# Mutations at the interface of a minibinder with a bacterial AMP-binding protein

The target was a bacterial AMP-binding protein, possibly a single domain of it.

Target sequence: SSDLYASRLAAHLAARGVTNESIVGVLSERSPDMLIAVLAVLKAGGAYLPLDPAYPKERLSYMLKDSGASLLLTQPGCSAPNFSGETLEVDMTSLASEKAENQ

Starting binder sequence: MEEKEEDIEEFFKLMSEVEEKLERQLKRAEKSGNPKLRRIIEYAIAFFKEFIKEALEEFLEENN

Backbone model:
């Protein structure tokens, strides 16, 4: 289910140091997959910063810098802006498959 | 095509969970006195409310 996928992604985020005061950018088209990414950030305890792929890349970079975001989640097919922190490309289907295979 | 009432129900459930968690986060940020974090959460809430509105409009259009 989508809740299970969000919990799995949240565990990955927590392993990368996401905590209650972490700010995590989410660069995604408005979609059900965006919900999974957002819920995962919130489950890990972080604050989500919405980033619209339609915005100019300079604006996206400024938002990330101004917020102090430490991690950026991107959807496959979205071109990432310049960002000094860690960027993680998230494919909900791929993440679910990896968990199933890690016995 | 293979959309079902169960998928729609799950979608709304997820939206509700996100909304509840955002509101809880906002209350925590207000109590902790971290104004930068509070503003980011407020922005996220506003963005998410627009997302919900757009999603509902698309759902209603597809079911007409």
């Amino acid at each position: 289910s989508s809740d299970l996928y969000a919990s799995r992604l949240a565990a990955h985020l927590a392993a990368r140091g996401v905590t209650n005061e972490s700010i995590v950018g989410v660069l995604s088209e408005r979609s059900p997959d965006m919900l999974i990414a957002v819920l995962a950030v919130l489950k890990a305890g972080g604050a989500y910063l919405p980033l619209d792929p339609a915005y100019p890349k300079e604006r996206l970079s400024y938002m990330l810098k101004d917020s102090g975001a430490s991690l950026l989640l991107t959807q496959p097919g979205c071109s990432a802006p310049n960002f000094s922190g860690e960027t993680l490309e998230v494919d909900m289907t791929s993440l679910a498959s990896e968990k199933a295979e890690n016995q | 095509m293979e959309e079902k009432e169960e998928d729609i129900e799950e979608f709304f459930k997820l939206m509700s969970e996100v909304e509840e968690k955002l509101e809880r986060q906002l209350k925590r940020a207000e109590k902790s006195g971290n104004p930068k974090l509070r503003r980011i959460i407020e922005y996220a809430i506003a963005f998410f409310k627009e997302f919900i509105k757009e999603a509902l409009e698309e759902f209603l259009e597809e079911n007409n």

All structures and mutation effects were inferred by computation, and none was measured.

## Helix 1 and the edges of the interface

Trial 1 changed the binder's Leu22 to Asp and Glu54 to Arg. Leu22 had rested against target Leu42 and Tyr48, and Glu54 had formed a salt bridge with target Arg30. The mutations made no real difference to predicted binding, so the starting design remained the running best. Asp22 lost Leu42 but hydrogen-bonded to Tyr48, while Arg54 placed a like charge beside Arg30. The new bond may have offset the losses, or the salt bridge may have contributed little.

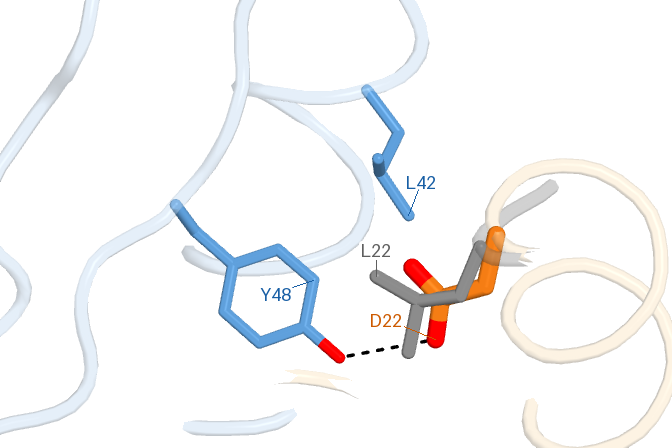
Leu22 to Asp beside target Leu42 and Tyr48, with the old side chain gray, the new one orange and target residues blue. Here and below, any dashes link polar atoms that lie close in one sampled model; only those that persist from model to model count as bonds in the text.

Trial 2 changed Phe11 to Lys, Glu17 to Asp and Gln25 to Glu. On the target, Phe11 had touched Pro32 and Leu35, Glu17 had lain against Leu39 near Asp3, and Gln25 had hydrogen-bonded to the backbone of Gly45 and Gly46. Expected binding was on par with the running best, which was retained. Lys11 kept only Pro32, and Asp17 kept both neighbors. Glu25, lacking an amide donor, lost the hydrogen bonds, which were apparently dispensable.

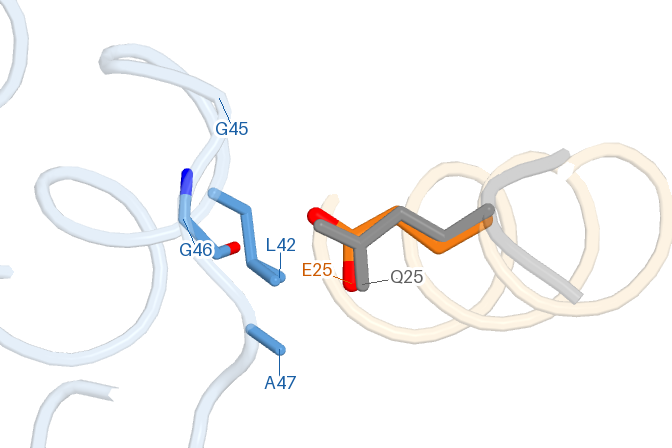
Gln25 to Glu, with target Leu42, Gly45, Gly46 and Ala47.

Trial 3 changed Phe11 to Met and Leu14 to Asn, both at positions touching target Leu35. Predicted binding stayed flat, and neither mutation was kept. Met11 only grazed Leu35, whereas Asn14 held that contact and added a hydrogen bond to target Ser2. Position 14 seemed able to accept a polar group, perhaps because a partner lay within reach.

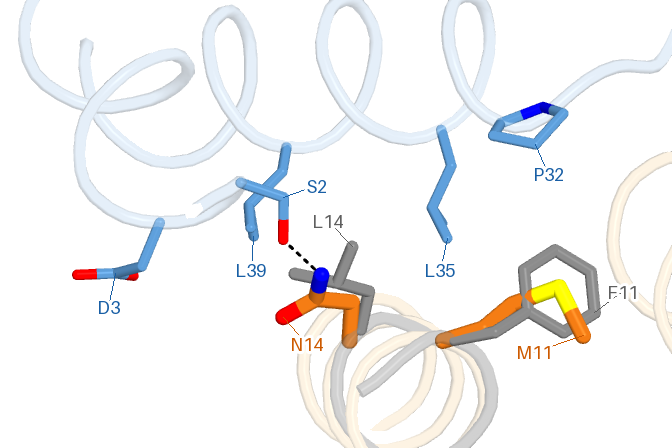
Leu14 to Asn and Phe11 to Met near target Ser2, Pro32 and Leu35.

## The hydrophobic face of the two helices

Trial 4 changed Val18 to Tyr, Lys21 to Val and Phe48 to Val. Val18 had sat among target Val38, Leu39 and Leu42, Lys21 had lain across the same leucines, and Phe48 had touched target Leu35. The model expected greatly diminished binding, and the variant was discarded. The complex was too uncertain for contacts to be read. A tyrosine may have overfilled the space at position 18, although either valine could also have removed useful packing.

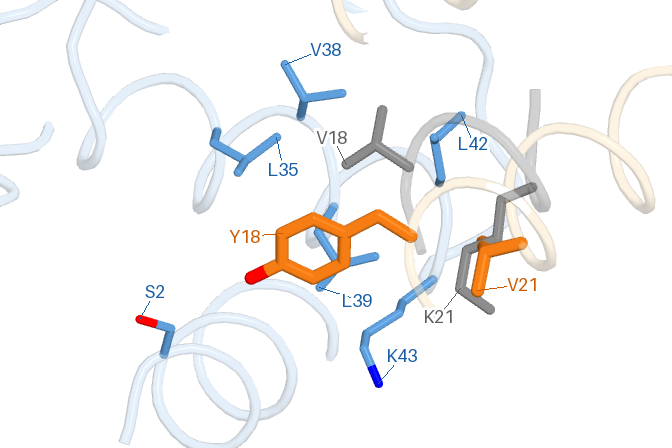
Val18 to Tyr and Lys21 to Val, with target Val38, Leu39 and Leu42.

Trial 5 changed Ile40 to Val, Phe47 to His and Phe51 to Trp. On the target, Ile40 had contacted Ile23 and Ser67, Phe47 had contacted Met34 and Pro50, and Phe51 had covered Arg30, Ser31, Met34 and Leu35. The predicted interaction strengthened, and this variant became the running best. Val40 and Trp51 kept their predecessors' partners, while His47 exchanged Met34 for Arg30. The broader indole may have covered its partly polar patch more fully, but no mutation could be credited alone.

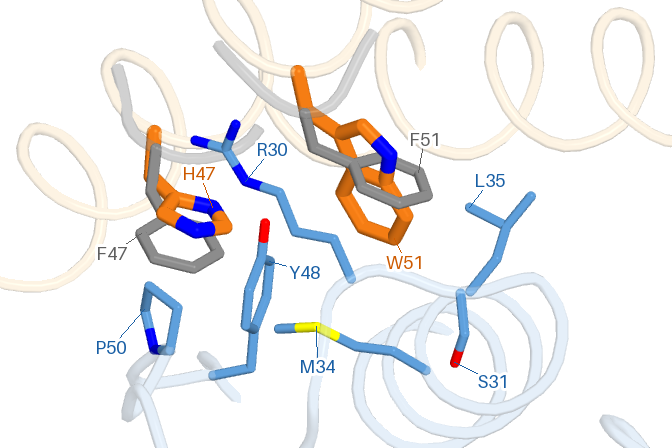
Phe51 to Trp and Phe47 to His, with target Arg30, Ser31, Met34, Leu35 and Pro50.

Trial 6 changed Phe11 to Leu, Glu17 to Asp and Leu37 to Phe. Their respective target contacts had been Pro32 and Leu35, Leu39, and Glu21 and Ile23. The modelled binder appeared to bind less tightly and was set aside. Leu11 made only marginal contact, Asp17 left Leu39, and Phe37 additionally reached target Ala47. Binder Met15, Val18 and Ile41 also lost contacts. Because Asp17 and other replacements of Phe11 had been tolerated, the bulkier Phe37 was a plausible cause.

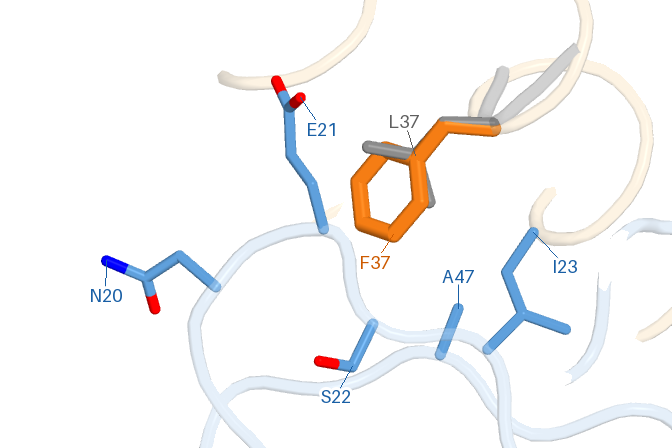
Leu37 to Phe beside target Glu21, Ile23 and Ala47.

Trial 7 changed Glu10 to Leu and Lys21 to Ala. Glu10 had hydrogen-bonded to target Ser2, and Lys21 had spanned target Leu39 and Leu42. The pair worsened predicted binding and was not kept. Leu10 could not form the hydrogen bonds, and Ala21 reached only Leu42. Either loss could have mattered, since a lysine's long hydrocarbon stem can cover nonpolar surface that alanine leaves exposed.

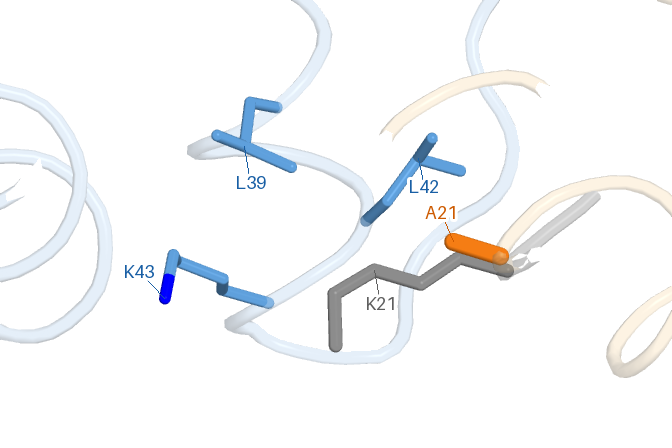
Lys21 to Ala near target Leu39, Leu42 and Lys43.

Trial 8 changed Met15 to Ile, Asn34 to His and Ala44 to Ile. Met15 had touched target Leu35, Asn34 in the binder's loop had hydrogen-bonded to target Glu21, and Ala44 had faced target Tyr48. Expected binding was far weaker than that of the running best, which stood. No reliable binding arrangement emerged. A branched isoleucine may not have fitted where alanine met Tyr48, but the other mutations could not be excluded.

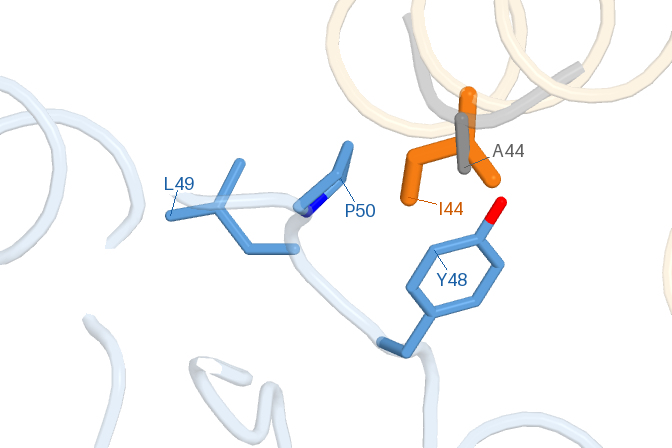
Ala44 to Ile, with target Tyr48, Leu49 and Pro50.

Trial 9 changed Leu14 to Asn, Met15 to Glu and Phe48 to Arg, all at positions contacting target Leu35. Predicted binding fell sharply, and the mutations were dropped. Asn14 again touched Leu35 and hydrogen-bonded to target Ser2, but Glu15 and Arg48 had little hold on the target. New salt bridges, from binder Glu17 to target Lys43 and binder Arg39 to target Asp66, did not compensate. Since Asn14 had been tolerated earlier, replacing the greasy cover around Leu35 with charges was the likelier cause.

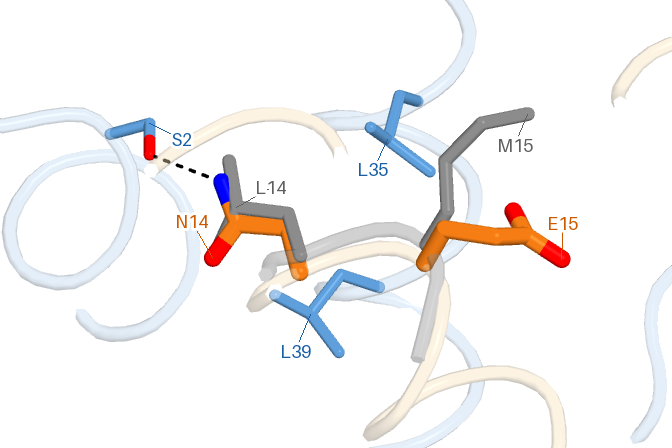
Leu14 to Asn and Met15 to Glu near target Ser2, Leu35 and Leu39.

Trial 10 changed Leu14 to Phe and Leu22 to Ala. Leu14 had touched target Ser2 and Leu35, and Leu22 had touched target Leu42 and Tyr48. The model expected diminished binding, so the running best was unchanged. Phe14 extended to target Asp3 and Leu39, but binder Glu10 lost a hydrogen bond to Ser2. Ala22 lost Tyr48, which even Asp22 had engaged, and scarcely reached Leu42. Crowding at position 14 or a gap at position 22 could have been responsible.

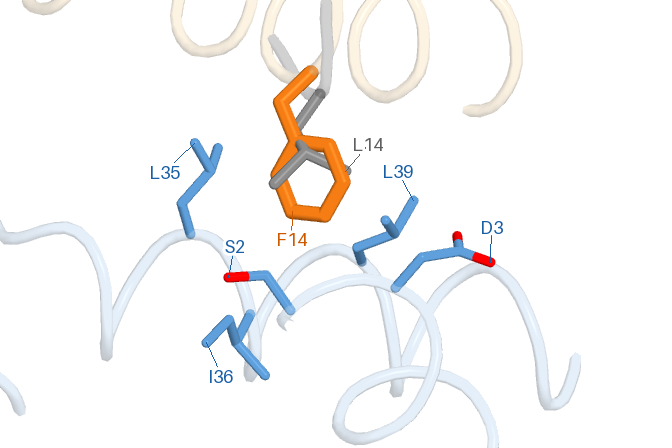
Leu14 to Phe, with target Ser2, Asp3, Leu35 and Leu39.

## Helix 2 and the target's strands

Trial 11 changed Val40 to Phe and His47 to Leu. Val40 had contacted target Ile23 and Ser67, and His47 had contacted target Arg30 and Pro50. The predicted interaction weakened, and the variant was not retained. Phe40 added target Leu49, Leu47 lost Arg30, and binder Tyr43 lost target Met63. The large ring at position 40 may have disturbed the neighboring turn of the helix.

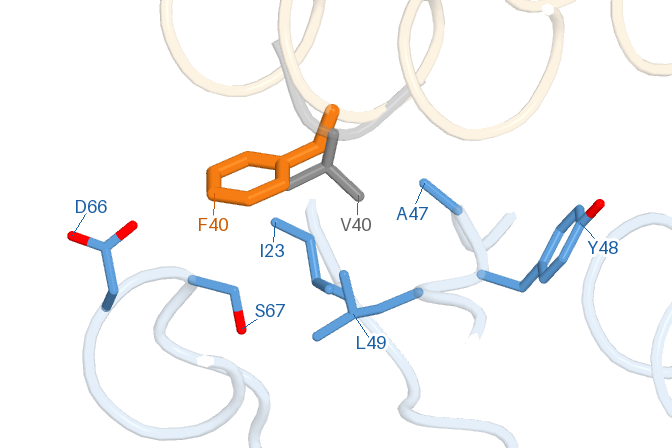
Val40 to Phe among target Ile23, Leu49 and Ser67.

Trial 12 changed Lys36 to Arg and Tyr43 to Arg. Lys36 had touched target Ser67, and Tyr43 had covered target Leu49, Pro50 and Met63. The modelled binder appeared to bind about as tightly, leaving the running best in place. Arg36 kept Ser67, while Arg43 gave up the hydrophobic patch and only brushed target Asp66. Binder His47 gained packing and a hydrogen bond with target Tyr48, which may have balanced that loss.

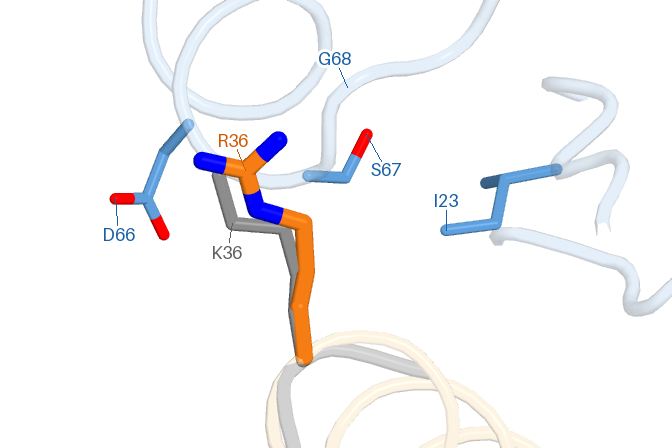
Lys36 to Arg near target Ile23, Asp66 and Ser67.

Trial 13 changed Tyr43 to Phe and Glu50 to Arg. Tyr43 had lain on target Leu49, Pro50 and Met63, and Glu50 had been in slight contact with target Arg30. The mutations made predicted binding worse and were discarded. Phe43 kept the same partners, Arg50 had no stable contact, and binder Phe11 and Met15 lost target Pro32 and Leu35, respectively. The contacts gave no clear explanation, although reversing a charge near Arg30 may have been unfavorable.

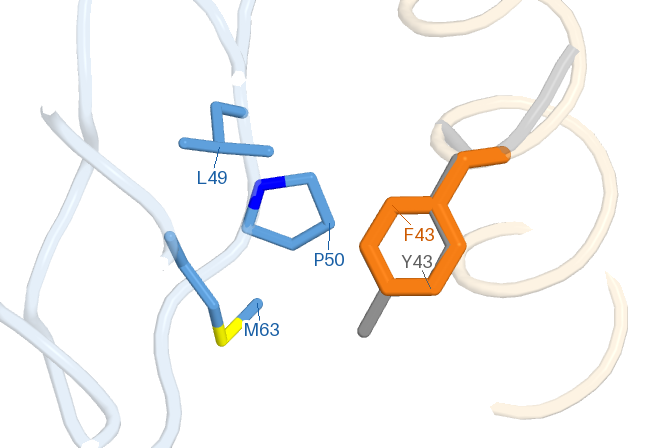
Tyr43 to Phe, with target Leu49, Pro50 and Met63.

Trial 14 changed Leu22 to Asp and Val40 to Met. Leu22 had met target Leu42 and Tyr48, and Val40 had met target Ile23 and Ser67. Expected binding was weaker than that of the running best, which was kept. Asp22 again hydrogen-bonded to Tyr48, and Met40 reached target Leu49, but binder Leu37 and Ile41 lost target Glu21 and Ala47, respectively. Given the earlier tolerance of Asp22 and the result with Phe40, excess bulk at position 40 seemed the more probable cause.

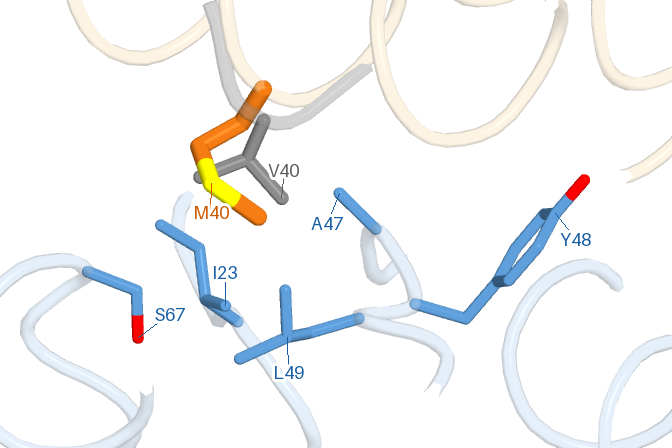
Val40 to Met beside target Ile23, Leu49 and Ser67.

Trial 15 changed Ile41 to Glu and Glu54 to Asp. Ile41 had touched target Ala47, and Glu54 had paired with target Arg30. Predicted binding stayed level, and neither mutation was carried forward. Both interactions survived, suggesting that glutamate's stem sufficed against Ala47 and that the shorter acid could still reach Arg30.

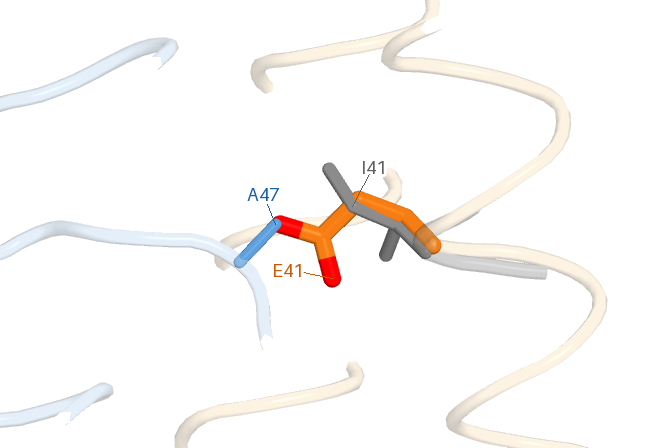
Ile41 to Glu beside target Ala47.

## Packing along both helices

Trial 16 changed Lys36 to Arg, Leu37 to Ile and His47 to Met. Their respective target partners had been Ser67, Glu21 and Ile23, and Arg30 and Pro50. The model expected unaltered binding, and the running best stood. Arg36 added Ile23, Ile37 kept leucine's contacts, and Met47 touched Pro50 while hydrogen-bonding to Arg30 through its backbone. Similar sizes probably preserved the fit, and histidine did not appear essential at position 47.

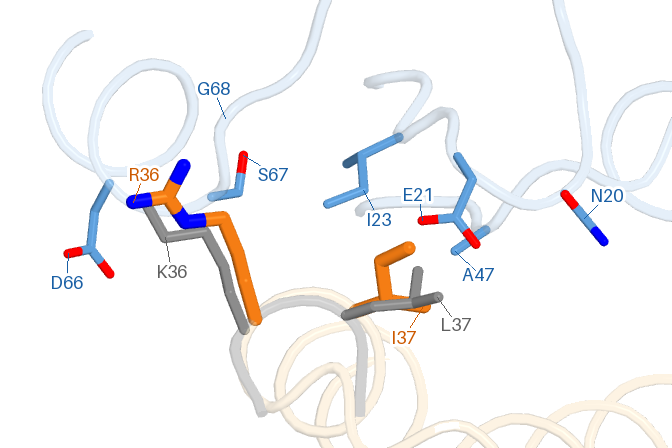
Leu37 to Ile and Lys36 to Arg near target Glu21, Ile23 and Ser67.

Trial 17 changed Phe11 to Met and Phe48 to Leu. Both rings had touched target Leu35, and Phe11 had also touched target Pro32. The predicted interaction strengthened, making this variant the running best. Met11 and Leu48 only skimmed the target, but binder Val18 gained target Tyr48, while binder Leu37 and Ile41 lost Glu21 and Ala47. The contacts did not clearly explain the gain. Smaller hydrophobic side chains may have let the helices settle better, and the neutral result for Met11 with Asn14 hinted at a role for Leu48 without isolating it.

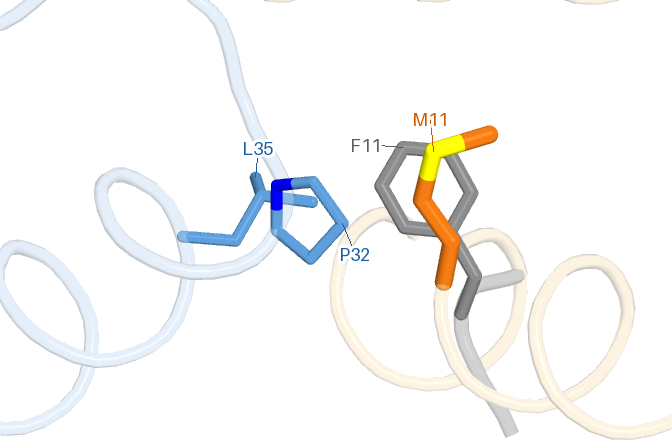
Phe11 to Met near target Pro32 and Leu35.

Trial 18 changed Val18 to Ile, Glu20 to Lys and Arg24 to Lys. Val18 had contacted target Val38, Leu39, Leu42 and Tyr48, whereas the other two had no lasting target contact. The modelled binder appeared to bind just as tightly, and the mutations were not kept. Ile18 exchanged Tyr48 for target Leu35, and both lysines stayed clear of the target. The site evidently had room for an extra methyl group.

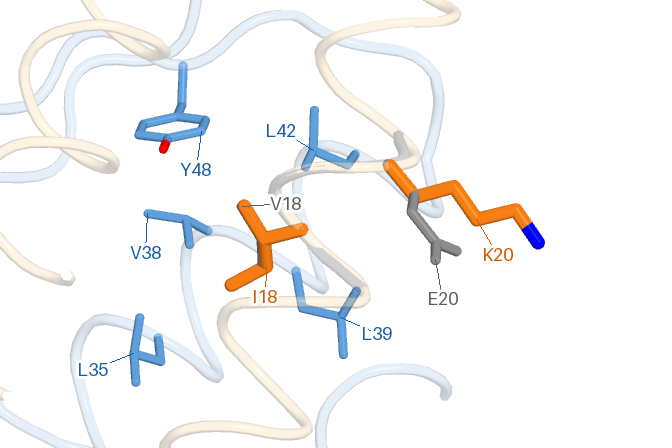
Val18 to Ile and Glu20 to Lys, with target Leu35, Val38, Leu39, Leu42 and Tyr48.

## The complete interface

The best design was that of trial 17, carrying Phe11 to Met, Ile40 to Val, Phe47 to His, Phe48 to Leu and Phe51 to Trp. Its interface was confidently modelled, and its predicted binding was far better than the starting design's.

Final binder sequence: MEEKEEDIEEMFKLMSEVEEKLERQLKRAEKSGNPKLRRVIEYAIAHLKEWIKEALEEFLEENN

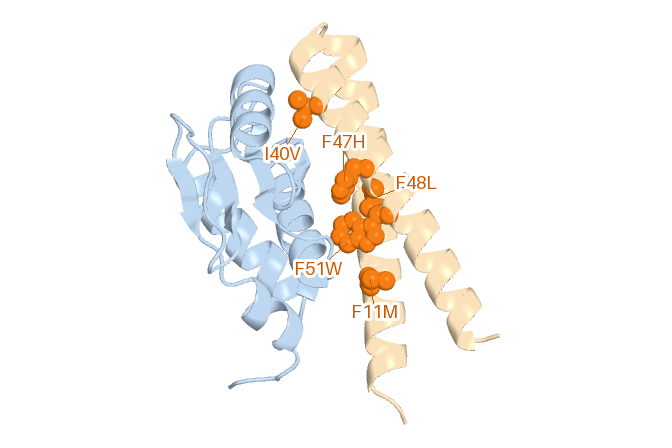
The final complex, with the target pale blue, the binder pale orange and side chains that differ from the start as orange spheres.

Because mutations were made in groups, the preferences at individual positions remained inferences. On helix 1, the predictions favored nonpolar cover of target Leu35, Val38, Leu39, Leu42 and Tyr48. This came from Leu14, Met15, Val or Ile at 18, the long stem of Lys21, and Leu22, with Asn14 and Asp22 sometimes tolerated where they found hydrogen bonds. On helix 2, they favored Leu or Ile at 37 and compact Val40 against target Ile23, small Ala44 against Tyr48, His or Met at 47 beside Pro50, and broad Trp51 over the patch from Arg30 to Leu35. Met11 and Leu48 were preferred as a pair to the original phenylalanines.

At the edges, the favored design kept hydrogen bonds from Glu10 to target Ser2 and from Asn34 to target Glu21, while positions 25, 36, 41, 43 and 54 accepted substitutions. The predictions argued against charges at 15 and 48, excess bulk at 14, 18, 37, 40 and 44, and trimming 21 or 22 to alanine. Overall, they favored a close hydrophobic fit over larger side chains that simply reached more of the target.